The target is a VapC-family toxin, a PIN-domain ribonuclease from bacteria of the candidate phyla, and the binder is a nanobody of 121 residues. The site poses a mixed chemical problem. Target residues Phe13, Leu14, Phe20, Met27, Met63, Ile66 and Leu70 offer greasy surface, but charged neighbors surround them: Arg16, Lys24 and Arg58 on one side of the ledger, Glu28, Glu65 and Asp68 on the other. A binder has to cover the first group without leaving the second unanswered.

Target sequence: MRFVLDSYAMISFLQREKGFETVKKAMEKSIQKGQKTLMTTVNWGEVYYIIKREEGARVADAMVEIMDTLPVELLPAGREITRQAAALKSEKKMSYADCFAAAAAIMHKAVLITGDKEFKEVEKEIEIEWI

Starting nanobody sequence: QVQLVETGGGSVQAGDSLTLSCAASERTVAIFKLGWYRQVPGKEREPVAALDIITGDTNYADSVEGRFTISRDNAKNTMYLRMSSLKPEDTAVYYCAAKSYFSDSGEYDYWGQGTQVTVSS

Computed backbone of the complex, before any changes:
Amino acid sequence: MRFVLDSYAMISFLQREKGFETVKKAMEKSIQKGQKTLMTTVNWGEVYYIIKREEGARVADAMVEIMDTLPVELLPAGREITRQAAALKSEKKMSYADCFAAAAAIMHKAVLITGDKEFKEVEKEIEIEWI
Amino acid sequence: QVQLVETGGGSVQAGDSLTLSCAASERTVAIFKLGWYRQVPGKEREPVAALDIITGDTNYADSVEGRFTISRDNAKNTMYLRMSSLKPEDTAVYYCAAKSYFSDSGEYDYWGQGTQVTVSS
């Protein structure tokens, strides 16, 4: 079983907020299976701009250093995942960035970890571990 | 498993400077806090300096403030303790330590084996 992190999940981990332990354990489980936890570059970009806006460039760059050491595989926004995300966007009341996380979960048959309630729109399509 | 290795210890005279280095045996995962501790035989290990990688904040023991500086070079995965104006009271075994997001406790997860610093009057 593989996991996908959205920006909510990653920020919860980096800032040691509610859900920190769940995200930590998902990465540990992935390591135990010789795998990496998944995250799209779109959702990675959300983490960066949110932290930079709230905490400034110095803190955001420090968190990039930490993220680069994590057992997380960044999925590029290629045409296939973009088409899947766009199809979701056309049908669901979700941000486009959230649609990328959902598309990754569908395409990789992975469990999405999030606390973002927008993902209720896709509970029938993907398995969600709520934090 | 990550191993921390201290180098740069030795014997010096009071007033001298010395820089300790701490390197990890392999790339560390999710390290967010670094520290230096020291231990005199027969006494408990005491904190000397700490660096929070996220905030950049440093903390020093009162006895070394103004004389010691903790820093790191992320490109080389190396932490440093620059010790200036050394005193005989600074004689101890110095340990580096690191704490990961994957830590299960409030204590540092990784420790070096220590390096001896001896300051003669």

Residues are numbered sequentially along each chain, not by an antibody scheme. Structures and binding changes alike are computed by a model, not measured, and whether any of these designs really binds is unknown. The starting design is the first incumbent, and each candidate is compared with the incumbent of its moment.

The first candidate carries two replacements, I54S in CDR2 and Y101D in CDR3. In the incumbent, Ile54 packs against target Ile66 and its backbone hydrogen-bonds to target Arg58. Tyr101 lies across target Phe13, Leu14, Arg16, Phe20 and Ile66, and its side chain hydrogen-bonds to the backbone of Leu14. The predicted effect is strongly negative, and the incumbent stays. The model no longer settles on a trustworthy placement, so no new contacts can be read. Both replacements trade hydrophobic surface for small or charged polar groups, a likely reason, though their shares cannot be separated.

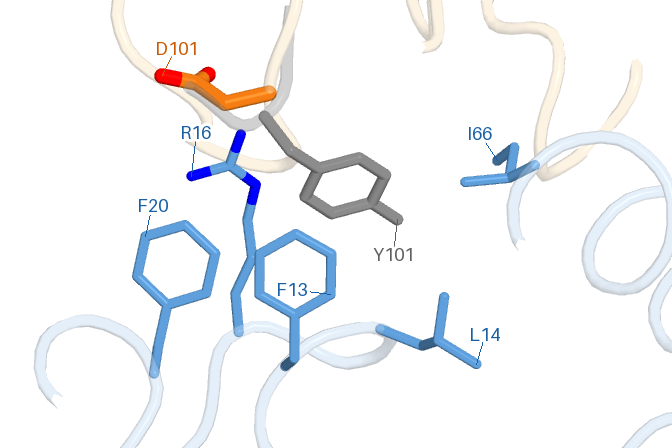
Y101D laid onto the earlier pose, with the old side chain in gray, the new one in orange, and target residues Phe13, Leu14, Arg16, Phe20 and Ile66 in blue. These views use one predicted model apiece and draw its polar contacts as dashes; the text counts only contacts that most of the models share.

The next candidate stays in CDR2 with T55I and G56A. The backbone of Thr55 hydrogen-bonds to target Arg58, which Gly56 only grazes. By the model, this pair is far less likely to bind, and it is set aside. Again no reliable pose emerges. The contacts do not explain why: a backbone hydrogen bond does not depend directly on which side chain the residue carries.

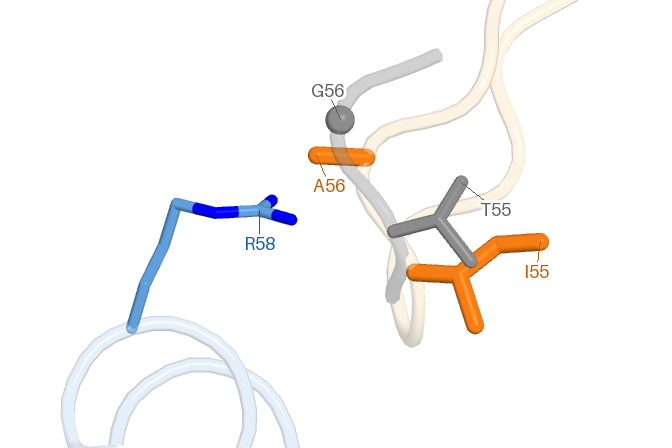
T55I and G56A in CDR2, near target Arg58.

A single replacement follows, I31L in CDR1. Ile31 makes only glancing contact with target Ile66. The calculation disfavors the change heavily, so the incumbent is kept. Leucine has the same size and greasiness as isoleucine but a different branching, and the placement is lost all the same. With so little contact at stake, the interface gives no clear reason.

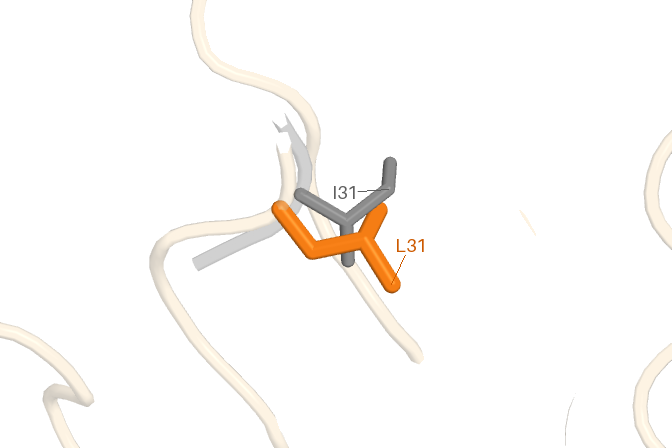
I31L in CDR1, with no target residue close enough to be drawn.

Another candidate combines A30F, I31L and Y101E. The backbone of Ala30 hydrogen-bonds to target Thr69, Ile31 brushes Ile66, and Tyr101 covers the Phe13, Leu14 and Phe20 surface as before. Predicted affinity is much lower, and the candidate is dropped without a dependable pose. Since I31L alone is predicted to do similar harm, this result cannot price the other two changes. Glutamate does, however, lack the aromatic ring that tyrosine lays against that surface.

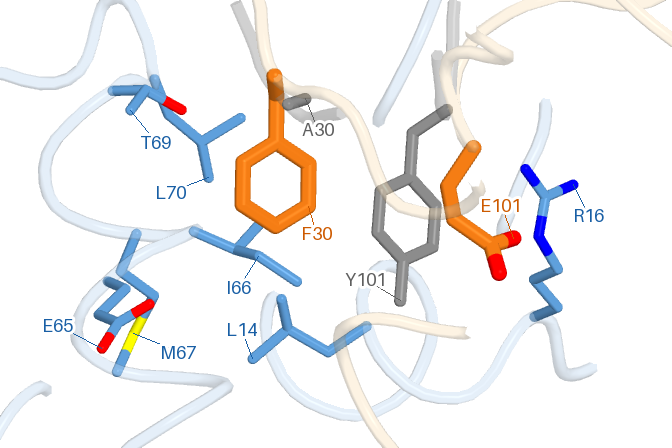
A30F and Y101E laid onto the earlier pose, near target residues Leu14, Arg16, Ile66, Thr69 and Leu70.

CDR1 is revisited with V29S, A30G and K33L. Val29 grazes target Thr69, the backbone of Ala30 hydrogen-bonds to that same residue, and Lys33 has no steady contact with the target. This candidate is more likely to bind, by the model, and becomes the new incumbent. Ser29 now hydrogen-bonds through its side chain to the backbone of Thr69, while Gly30 keeps its own backbone bond. Elsewhere, Ile54 gains packing on Met63 and Phe102 gains packing on Phe13. The added polar contact at Ser29 may contribute, but the three replacements came together and none can be credited alone.

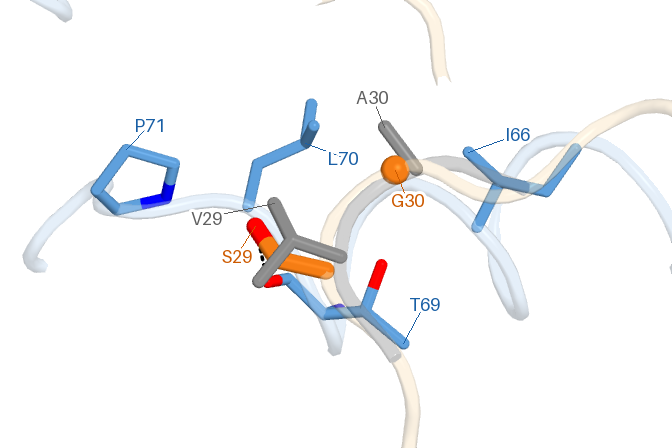
V29S and A30G in CDR1, near target residues Ile66, Thr69, Leu70 and Pro71.

The next candidate pairs I31T in CDR1 with D109N in CDR3. Ile31 lightly touches target Ile66 and Thr69, and Asp109 has no steady contact with the target. Predicted affinity increases, and both replacements are carried forward. Thr31 still only skims Ile66, and Asn109 remains away from the target. The contacts therefore do not account for the gain, nor do they say which replacement brings it.

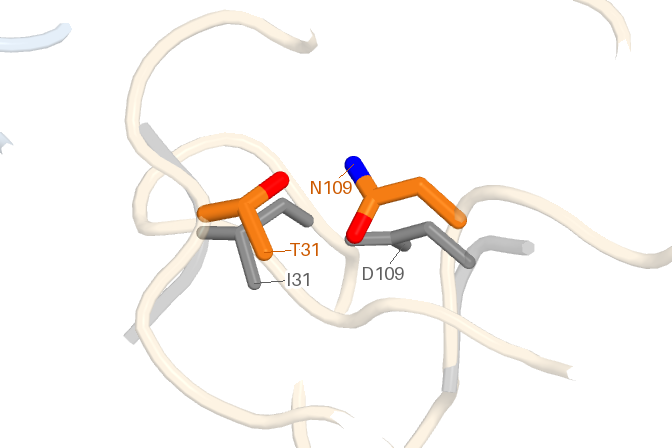
I31T and D109N, with no target residue close enough to be drawn.

Attention returns to CDR2 with I54N, T55E and G56E. Ile54 packs on target Met63 and Ile66, the backbones of Ile54 and Thr55 hydrogen-bond to Arg58, and Gly56 grazes Arg58. The triple is strongly disfavored by the calculation and is not kept. Two glutamates near an arginine might look attractive on charge alone, yet no confident arrangement results. Polar asparagine is a poor substitute for isoleucine against Met63 and Ile66, which may be part of the cost.

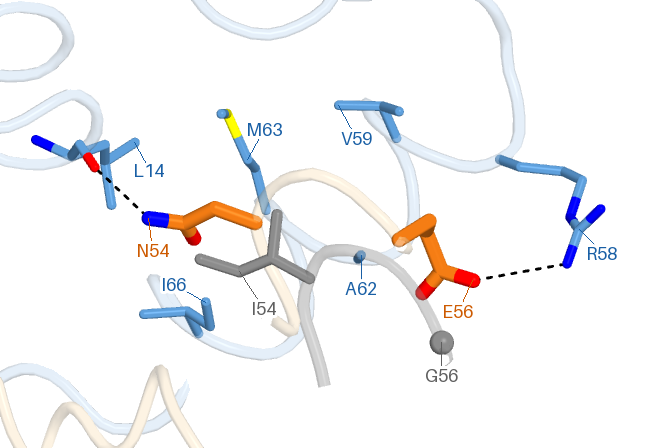
I54N and G56E in CDR2, near target residues Arg58, Met63 and Ile66.

F102R stands alone in CDR3. Phe102 packs among target Phe13, Lys24, Met27, Glu28, Leu70 and Pro71. The predicted effect is negative, and large; the incumbent holds. The model finds no pose it trusts. Arginine gives up the aromatic ring that rests on this largely hydrophobic pocket, and it brings a positive charge near Lys24, either of which could hurt.

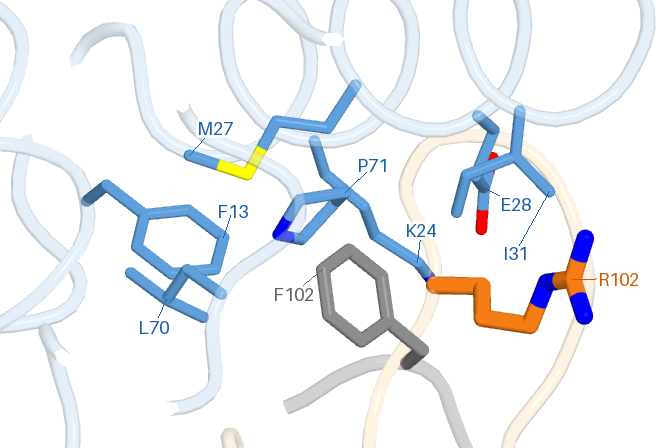
F102R laid onto the earlier pose, near target residues Phe13, Lys24, Met27, Glu28 and Leu70.

At the edge of CDR1, a candidate tries R27K and S29T. Arg27 packs on target Thr69, and the side chain of Ser29 hydrogen-bonds to the backbone of Thr69. Predicted affinity is essentially unchanged, so the incumbent remains. Lys27 still packs on Thr69, whereas Thr29 loses the hydrogen bond and only brushes Thr69, Leu70 and Pro71. That single bond may therefore be worth little here, unless the lysine offsets its loss.

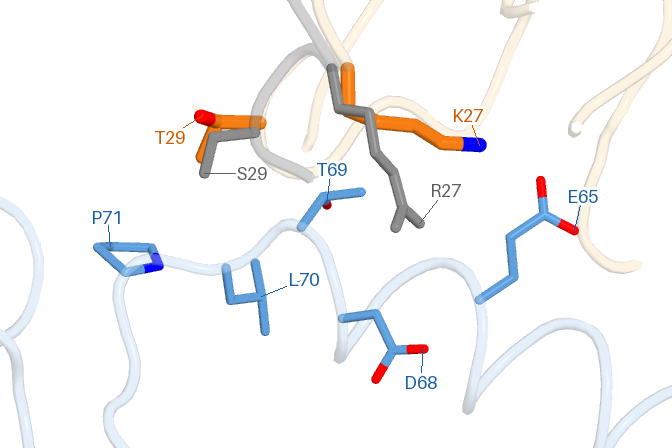
R27K and S29T in CDR1, near target residues Asp68, Thr69, Leu70 and Pro71.

S29V and F102G come next, together. Ser29 makes its side-chain hydrogen bond to Thr69, and Phe102 fills its place among Phe13, Lys24, Met27, Glu28, Leu70 and Pro71. By the model, this candidate is far less likely to bind, and it is rejected with no reliable placement. Valine at position 29 was present in the starting design, which did have a readable interface, so suspicion falls on F102G. Glycine has no side chain to fill the pocket, but the pairing leaves this an inference.

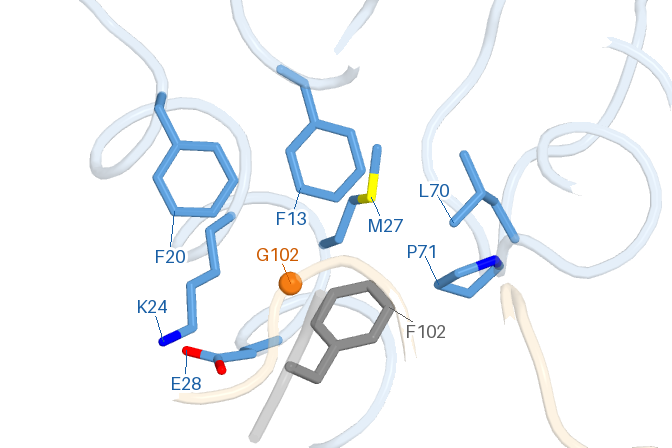
F102G laid onto the earlier pose, near target residues Phe13, Phe20, Met27, Glu28 and Leu70.

K99L, early in CDR3, is tested by itself. Lys99 has no steady contact with the target. The calculation favors the replacement, and it joins the incumbent. Leu99 does not touch the target either, but Ile53 in CDR2 now packs on target Ile66. Because the replacement is alone, the predicted gain belongs to it; the route is presumably indirect, and the contacts do not show it.

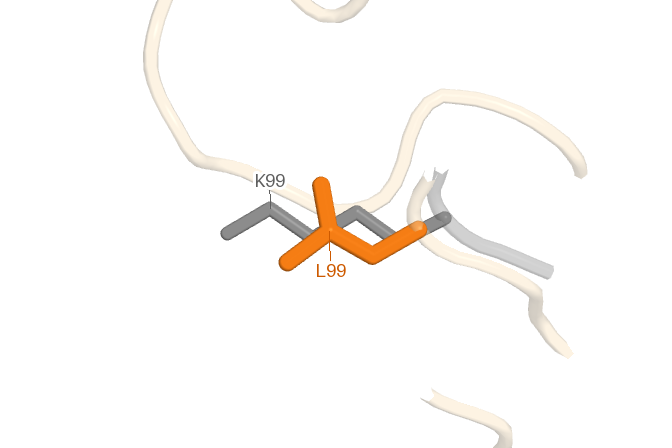
K99L in CDR3, with no target residue close enough to be drawn.

Position 102 is probed once more, with F102K. Phe102 still packs on Phe13, Lys24, Met27, Glu28, Leu70 and Pro71. Predicted affinity falls steeply, and the incumbent is retained. As with arginine, the pose is lost. Lysine is long and flexible but has no aromatic face, and its charge matches that of nearby Lys24.

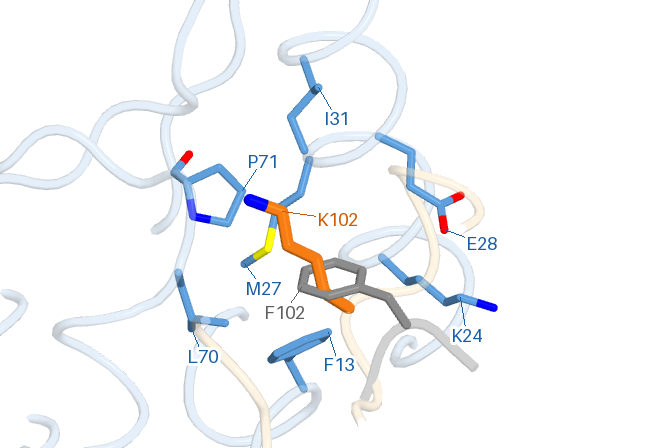
F102K laid onto the earlier pose, near target residues Phe13, Lys24, Met27, Glu28 and Leu70.

Three loops change at once in T28Y, T55N and D104T. Thr28 grazes target Thr69, and the backbone of Thr55 hydrogen-bonds to Arg58. Asp104 forms a salt bridge with target Lys24, although it also sits near the like charge of Glu28. The predicted effect is heavily negative, and none of the three is adopted. No trustworthy pose remains. Threonine carries no charge and cannot keep the salt bridge, a plausible factor among three.

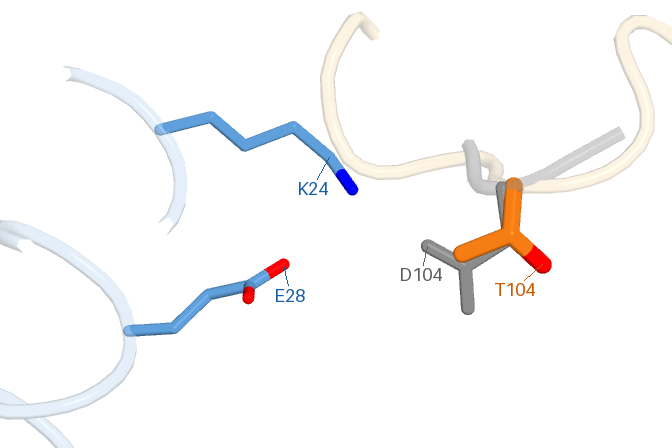
D104T in CDR3, near target residues Lys24 and Glu28.

The next candidate joins T31A in CDR1 to S103H in CDR3. Thr31 lightly touches target Ile66 and Thr69, and Ser103 skims Lys24. Predicted affinity is lower, though not drastically, and the incumbent stays. Ala31 keeps the same light touches, His103 has no steady contact, and Asp104 now lies near the like charge of target Glu21. That repulsion may add to the cost, but the contacts give no firm explanation.

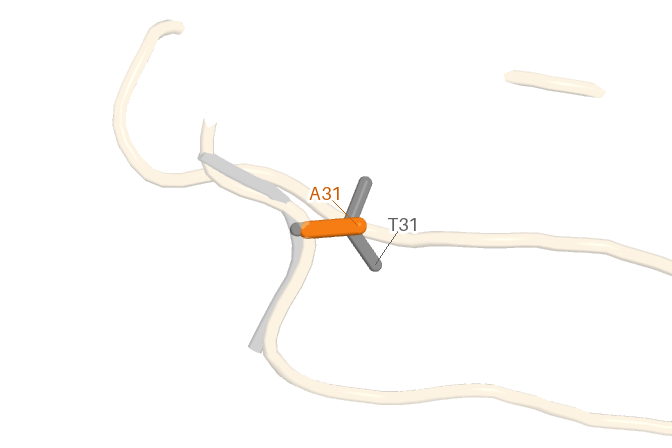
T31A in CDR1, with no target residue close enough to be drawn.

F32Y, I53V and Y101Q are then combined. Phe32 packs on target Arg16, Ile53 on Ile66, and Tyr101 on Phe13, Leu14, Arg16, Phe20 and Ile66, with its side-chain hydrogen bond to the Leu14 backbone. This candidate is strongly disfavored by the calculation and goes no further. Here the new contacts can be read. Gln101 keeps the bond to Leu14 and adds one to Arg16, but no longer packs on Leu14 or Ile66. Tyr32 and Val53 are reduced to light touches, and Asn74 loses its packing on Glu65. Lost hydrophobic cover probably outweighs the extra hydrogen bond.

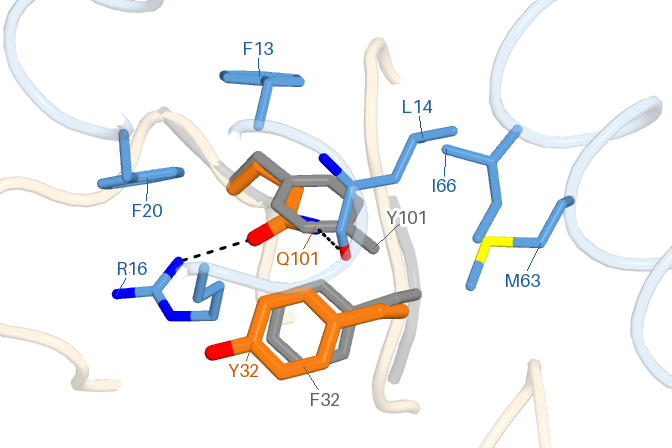
F32Y and Y101Q, near target residues Phe13, Leu14, Arg16, Phe20 and Ile66.

The best design overall is thus the incumbent established by K99L, which also carries V29S, A30G, I31T, K33L and D109N. Its predicted affinity is much higher than that of the starting design, and the model has moderate confidence in its interface.

Best design sequence: QVQLVETGGGSVQAGDSLTLSCAASERTSGTFLLGWYRQVPGKEREPVAALDIITGDTNYADSVEGRFTISRDNAKNTMYLRMSSLKPEDTAVYYCAALSYFSDSGEYNYWGQGTQVTVSS

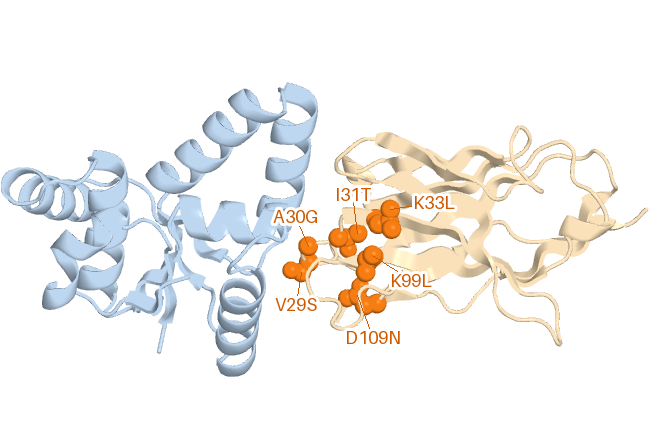
The whole complex of the best design, target in pale blue and binder in pale orange, with the side chains that differ from the start as orange spheres.

What the predictions favor at this site is a hydrophobic core held in place by a few polar contacts. Phe102 is the clearest case: arginine and lysine each fail alone, and glycine fails in company, so an aromatic side chain is the safe choice over Phe13, Met27 and Leu70. Tyr101 asks for a ring as well as a hydrogen-bonding group, since aspartate, glutamate and glutamine all appear in strongly disfavored candidates, though never alone. Ile54, against Met63 and Ile66, likewise seems to need a greasy side chain; serine and asparagine both occur in failed combinations.

Around that core, Asp104 answers Lys24 and is best left acidic, while framework Arg72 pairs with Glu65 and is untested. Thr55 and Gly56 next to Arg58 are best left alone, because every combination that alters them does badly, for reasons the contacts do not reveal. Near Thr69, small residues at positions 29 and 30 suit the best design, and the exact hydrogen bond from residue 29 appears dispensable. Position 31 is sensitive despite its light contact: leucine is harmful alone, whereas threonine belongs to a favored pair. Finally, K99L shows that a residue away from the target can still matter to the prediction. The main things to avoid are charge or lost bulk in the hydrophobic core, and the assumption that an added hydrogen bond will repay lost packing.